Scientist: The site centres on a glutamate, lying on a helical face where other acidic residues border a hydrophobic patch. The target is the small acid-soluble spore protein Tlp from Bacillaceae: MWTNEKEEMKWLNLMTVQITLKKLEKMKDNTLKNMEAAEETMNNLDLKESDKKAIEAKNARRQESLGNIYEEIADEERDAKRR

The starting binder is a nanobody, numbered sequentially along its chain: QVQLVESGGGLVQPGGSLRLSCAASGSRRVPIYMGWYRQAPGKQRELVAHISITGKTDYADSVKGRFTISRDNAKNTVYLQMNSLKPEDTAVYYCNEIPRRRLIPGGGGGGGGGSWGQGTQVTVSS

Colleague: That is the target's Glu39, and the patch comprises its Leu32, Met35, Leu66 and Tyr70. All structures and binding effects here are model predictions, and experiments might disagree.

Scientist: Is the p.Ile53Phe mutant predicted to bind more strongly or more weakly than the starting design?

Colleague: Neither, about on par. In CDR2, Ile53 rests against the target's Leu32, Met35 and Leu66. Phenylalanine keeps Leu32 and Met35 but trades Leu66 for Glu36. With small gains and losses nearby, the ring seems merely to redistribute the packing. Isoleucine stays.

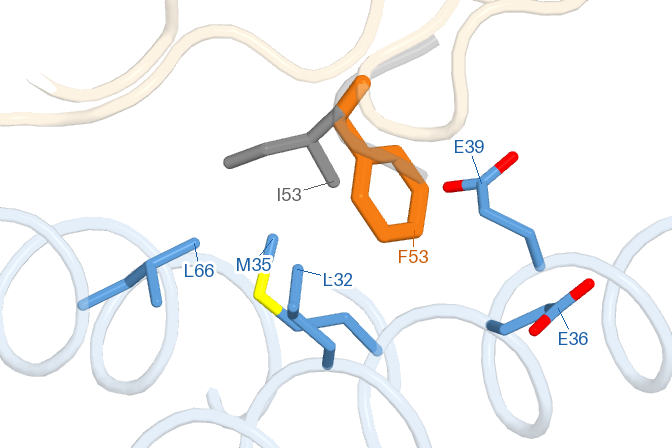
The p.Ile53Phe site, old side chain gray and new one orange, with target residues including Leu32, Met35 and Leu66 in blue. Here and below, any dashes link polar atoms that lie close in one sampled model; only those that persist from model to model count as bonds in the text.

Scientist: Would it bind better or worse after p.Ile53Arg?

Colleague: Far worse, the prediction says, with no reliable binding arrangement. The target's hydrophobic patch accepts isoleucine or phenylalanine, but probably cannot compensate for burying a charge. The starting design stands.

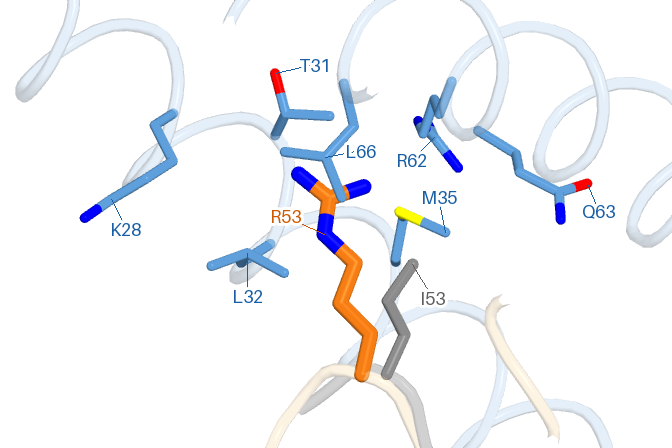
The p.Ile53Arg mutant laid onto the earlier pose, with target Leu32, Met35, Arg62 and Leu66.

Scientist: Is p.Ile32Gln better, worse or the same for binding?

Colleague: Predicted to be better. This CDR1 residue gives up the target's Met35 and Gln63 to lie against Glu39, where a polar amide plausibly fits better than a hydrocarbon. The binder's Arg29 also gains a hydrogen bond to target Gln63, while its Val30 now bonds to Gln63 backbone to backbone and reaches Leu66. This becomes the current lead.

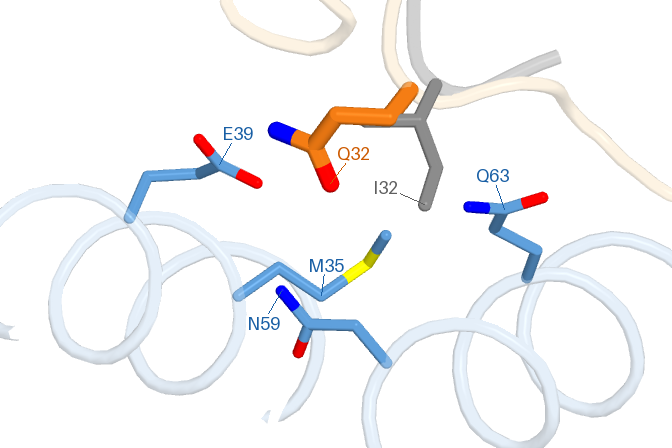
The p.Ile32Gln site with target Met35, Glu39, Asn59 and Gln63.

Scientist: What does p.Arg101Glu do to affinity?

Colleague: It raises the predicted affinity, though the contacts don't explain why. Arg101, in CDR3, has no steady partner, and the glutamate sits near the target's Glu56, a like charge. The only gain is the binder's Thr54 touching target Glu36 again. The mutation joins Gln32 in the current lead.

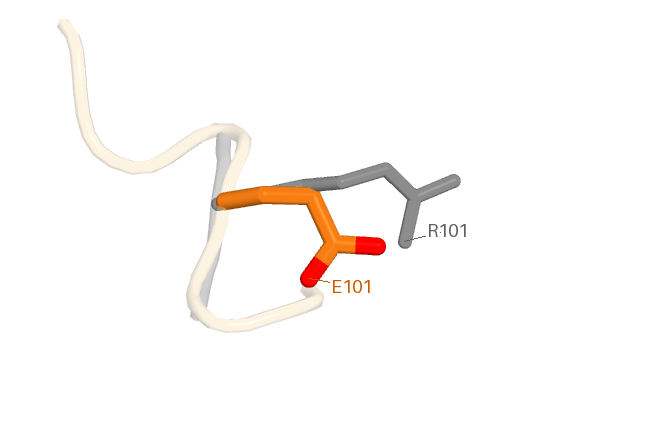
The p.Arg101Glu site, with no target residue close enough to draw.

Scientist: Is p.Val30Ile + p.Tyr33Phe + p.Ile53Tyr + p.Arg100Glu a stronger or weaker binder than the current lead?

Colleague: Much weaker in the model, and its placement is uncertain. In the current lead, Tyr33 of CDR1 hydrogen-bonds to the target's Glu39, and Arg100 of CDR3 forms a salt bridge with it. This mutant removes the hydroxyl, reverses the charge and enlarges the side chains facing the hydrophobic patch. Any of these could contribute, and none is kept.

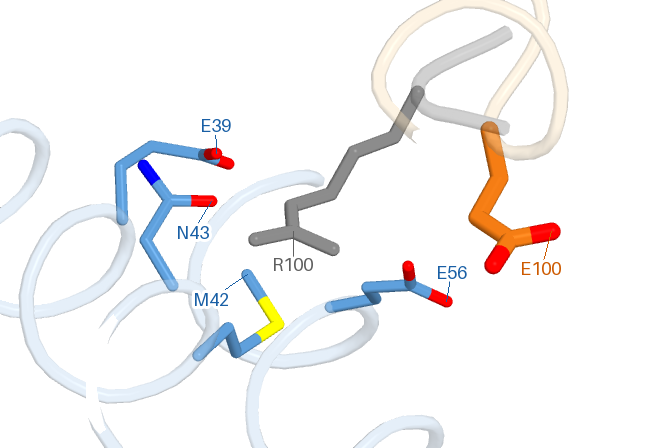
The p.Arg100Glu mutation laid onto the earlier pose, with target Glu39, Met42, Asn43 and Glu56.

Scientist: Would binding be better or worse after p.Arg28Lys + p.Arg29Gln + p.Ile53Phe + p.Thr54Ser?

Colleague: Far worse, apparently, as no convincing complex is predicted. In CDR1, Arg28 pairs with the target's Glu71 and Arg29 lies along its Gln63 and Glu64. In CDR2, Thr54 leans on its Glu36. Phe53 alone is tolerated in the starting design, so the other mutations or their combination may be responsible. The current lead holds.

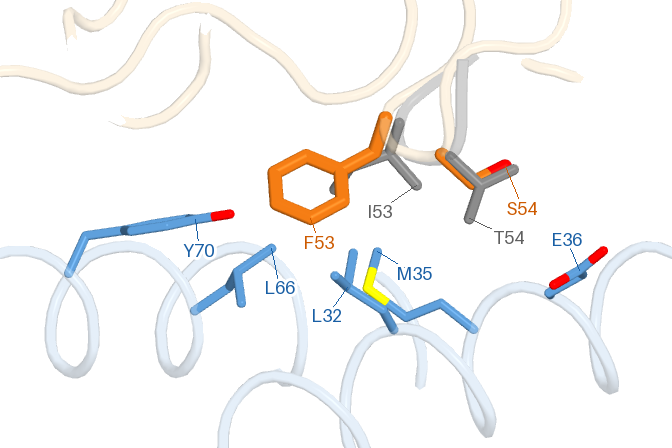
The p.Ile53Phe and p.Thr54Ser mutations laid onto the earlier pose, with target Leu32, Met35, Glu36 and Leu66.

Scientist: Is p.Arg28Lys alone better, worse or the same?

Colleague: The same, by prediction. Lysine loses arginine's hydrogen bond to the target's Asn68 but keeps the salt bridge to Glu71 and the packing against Gly67. That suggests the positive charge matters more than the extra bond. The current lead keeps arginine.

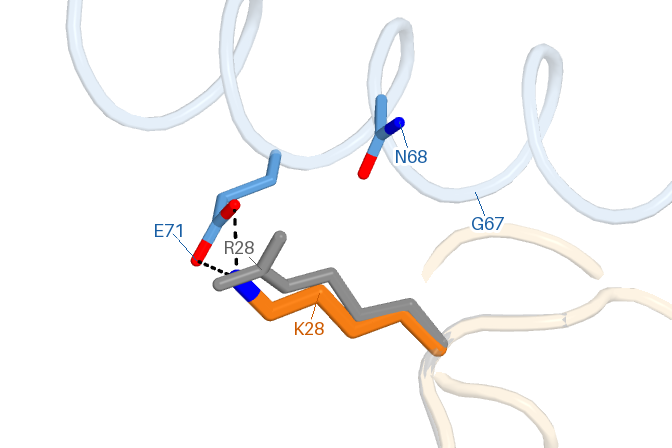
The p.Arg28Lys site with target Gly67, Asn68 and Glu71.

Scientist: What does p.Arg28Glu + p.Tyr33Phe + p.Lys56Ser + p.Arg100Thr do to affinity?

Colleague: It sharply lowers the expected affinity, leaving no dependable pose. The binder's Lys56, in CDR2, bridges the target's Glu36 and Glu40, and serine cannot. Glu28 would face the target's Glu71, while Phe33 and Thr100 give up the polar bonds to Glu39. Losing so much charge pairing is a likely cause, though no single mutation can be blamed. The mutant is dropped.

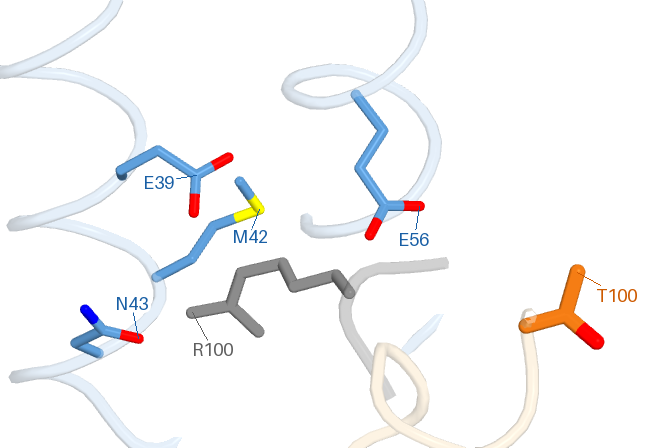
The p.Arg100Thr mutation laid onto the earlier pose, with target Glu39, Met42, Asn43 and Glu56.

Scientist: Does p.Thr54Gly make a stronger or weaker binder?

Colleague: A far weaker one, as modelled. Threonine's contact with the target's Glu36 disappears, and the binder shifts so that the glycine backbone and its own Ser52 hydrogen-bond to target Glu39. The binder's Arg29 loses its bond to Gln63 and its contact with Glu64. A side chain at 54 may help keep the loops in register, so threonine stays.

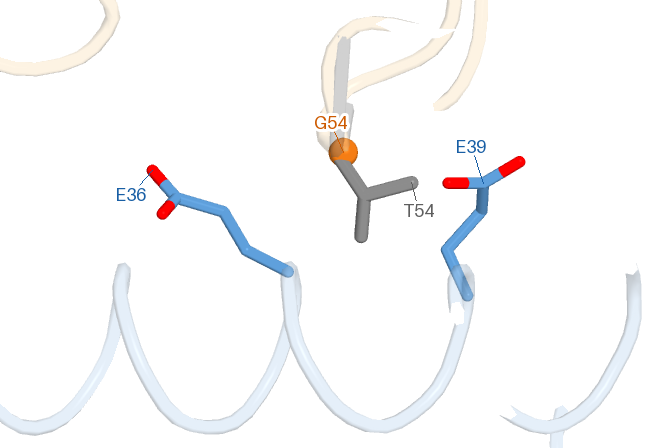
The p.Thr54Gly site, with the old binder laid onto the new pose, beside target Glu36 and Glu39.

Scientist: Would it bind better or worse with p.Tyr33Trp + p.Ile53Val + p.Lys56Leu + p.Arg100Val?

Colleague: Much worse in the prediction, which cannot place it with confidence. Leu56 and Val100 offer hydrocarbon where the current lead pairs with the target's Glu36, Glu40 and Glu39. Trp33 adds bulk and Val53 shortens the reach into the hydrophobic patch. These effects can't be separated, and nothing carries forward.

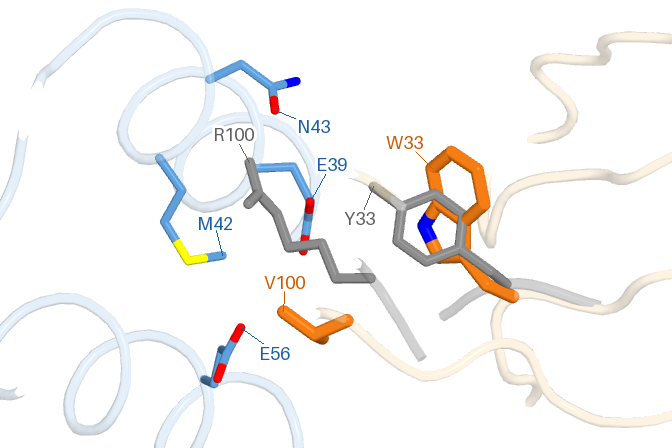
The p.Arg100Val and p.Tyr33Trp mutations laid onto the earlier pose, with target Glu39, Met42, Asn43 and Glu56.

Scientist: Is p.Arg28Gln + p.Arg29Ile + p.Tyr33Thr + p.Ile53Leu better, worse or the same?

Colleague: Predicted to be far worse, without a settled position on the target. CDR1 loses its positive charges near the target's Glu64 and Glu71, and Thr33 is probably too short to reach Glu39. Leu53 is conservative, but isn't examined alone. The current lead is unchanged.

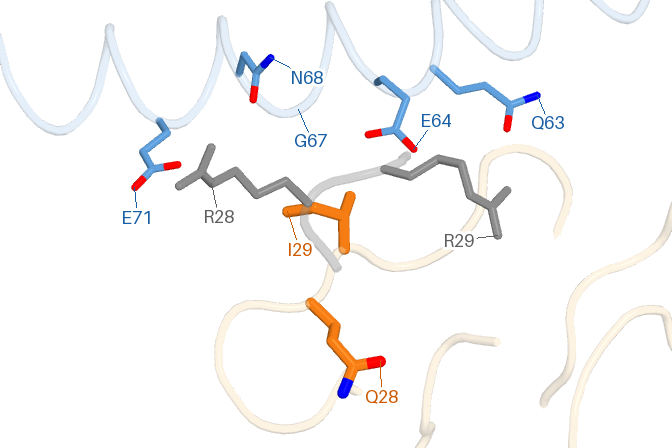
The p.Arg29Ile and p.Arg28Gln mutations laid onto the earlier pose, with target Gln63, Glu64 and Glu71.

Scientist: What does p.Thr54Val do to affinity?

Colleague: Nothing meaningful; predicted affinity holds steady. Valine has threonine's branched shape and rests on the target's Glu36 just as threonine does. Taken with the glycine result, this suggests shape counts here and the hydroxyl is dispensable. Threonine remains in the current lead.

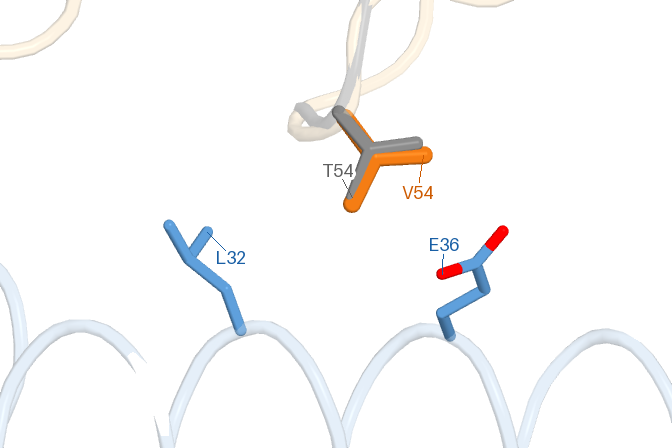
The p.Thr54Val site with target Leu32 and Glu36.

Scientist: Is p.Arg102Asn stronger or weaker than the current lead?

Colleague: Neither, it is modelled as about level. This CDR3 position makes no lasting target contact with either side chain, which probably explains its indifference. The mutation isn't adopted.

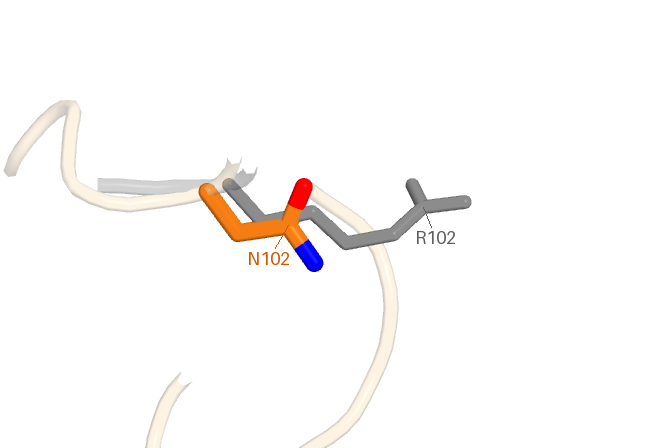
The p.Arg102Asn site, with no target residue near enough to show.

Scientist: Would binding be better or worse after p.Val30Ser?

Colleague: Far worse, with no trustworthy complex predicted. The binder's Val30 sits against the target's Leu66 and Tyr70 while its backbone bonds to that of Gln63. Serine could in principle make the same backbone bond, so the lost hydrophobic packing is the likelier cause. Valine stays.

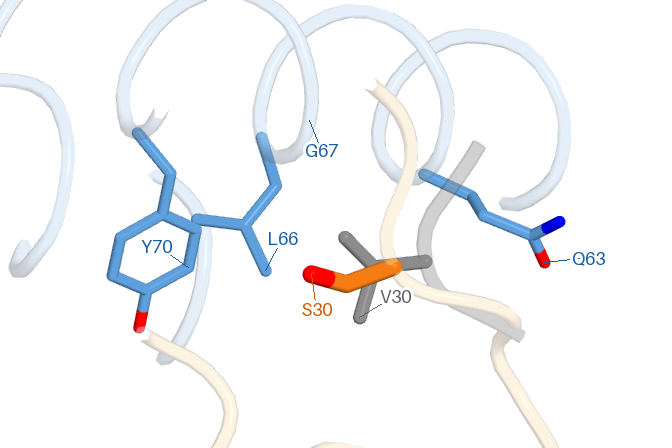
The p.Val30Ser site with target Gln63, Leu66, Gly67 and Tyr70.

Scientist: Is p.Arg28Gln + p.Arg29Phe + p.Tyr33Gln + p.Arg100Ile better, worse or the same?

Colleague: Much worse by prediction, and its docking is unresolved. It removes the arginines facing the target's Glu71, Glu64 and Glu39 and adds no positive charge in return. That plausibly suits this acidic surface poorly, although the individual effects are unknown. The current lead stands.

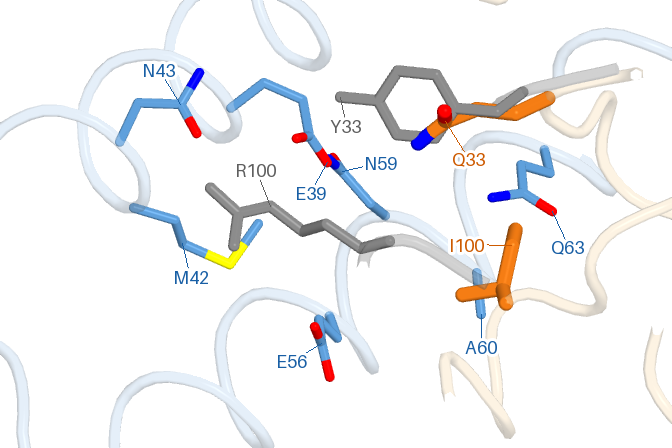
The p.Arg100Ile and p.Tyr33Gln mutations laid onto the earlier pose, with target Glu39, Met42, Asn43 and Gln63.

Scientist: What does p.Arg28Lys + p.Tyr33Arg + p.Thr54Val + p.Arg100Thr do to affinity?

Colleague: It raises the computed affinity, and this mutant becomes the current lead. Arg33 takes over the salt bridge to the target's Glu39, while Thr100 keeps only the contact with Met42, shedding arginine's bond to Asn43 and its closeness to the target's like-charged Lys52. The binder's Gln32 gains hydrogen bonds to target Asn59 and the Met35 backbone, though its Val30 leaves Tyr70.

Lys28 and Val54 keep their main contacts and are each neutral alone, so moving the charge from 100 to 33 is a plausible explanation, but no mutant isolates it. It would fit Thr100 also appearing in a far weaker mutant, where Phe33 offers Glu39 no charge.

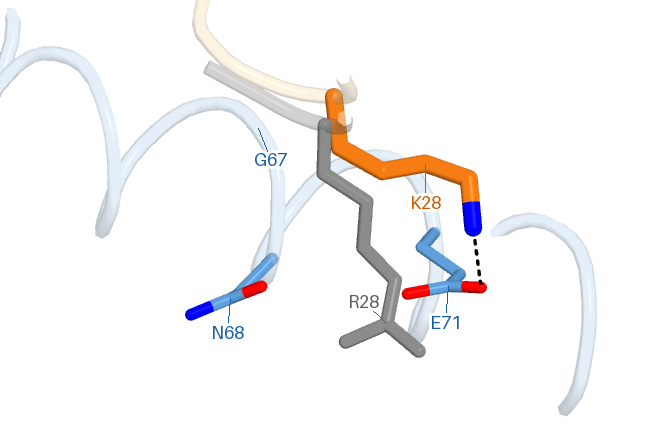
The p.Arg28Lys site in this mutant, with target Gly67, Asn68 and Glu71.

Scientist: Which design is best overall?

Colleague: That one, predicted to bind far better than the start, through a confidently modelled interface. It carries p.Arg28Lys + p.Ile32Gln + p.Tyr33Arg + p.Thr54Val + p.Arg100Thr + p.Arg101Glu, and its sequence is: QVQLVESGGGLVQPGGSLRLSCAASGSKRVPQRMGWYRQAPGKQRELVAHISIVGKTDYADSVKGRFTISRDNAKNTVYLQMNSLKPEDTAVYYCNEIPTERLIPGGGGGGGGGSWGQGTQVTVSS

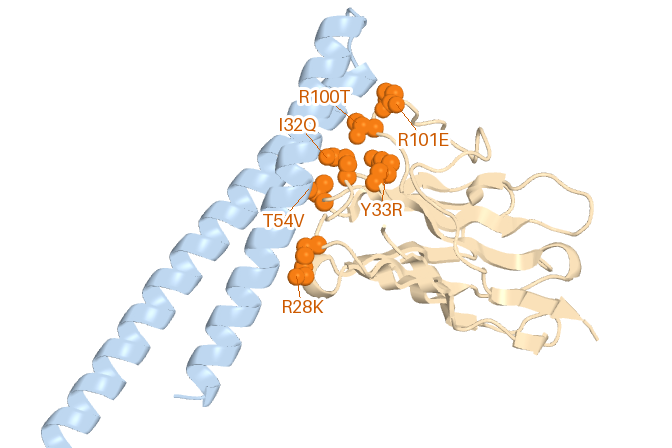
The final complex, target pale blue and binder pale orange, with side chains that differ from the start as orange spheres.

Scientist: So what does this target want from a binder?

Colleague: The predictions favor positive charges facing its glutamates: lysine or arginine at binder position 28 for Glu71, Lys56 for Glu36 and Glu40, and an arginine for Glu39, supplied from position 33 in the best design. They favor polar groups nearby, with Gln32 bonding to the target's Asn59 and Met35 backbone, and Arg29 to its Gln63.

The target's hydrophobic patch prefers nonpolar partners: Val30 against Leu66, and isoleucine or phenylalanine at 53 against Leu32 and Met35. The binder's framework residues Asn73 and Ala74 rest on target Tyr70. Position 54 suits a small branched side chain, and glutamate is favored over arginine at 101 for unclear reasons.

The predictions argue against arginine at 53, serine at 30, glycine at 54, and combinations that strip away the target glutamates' partners without replacing them.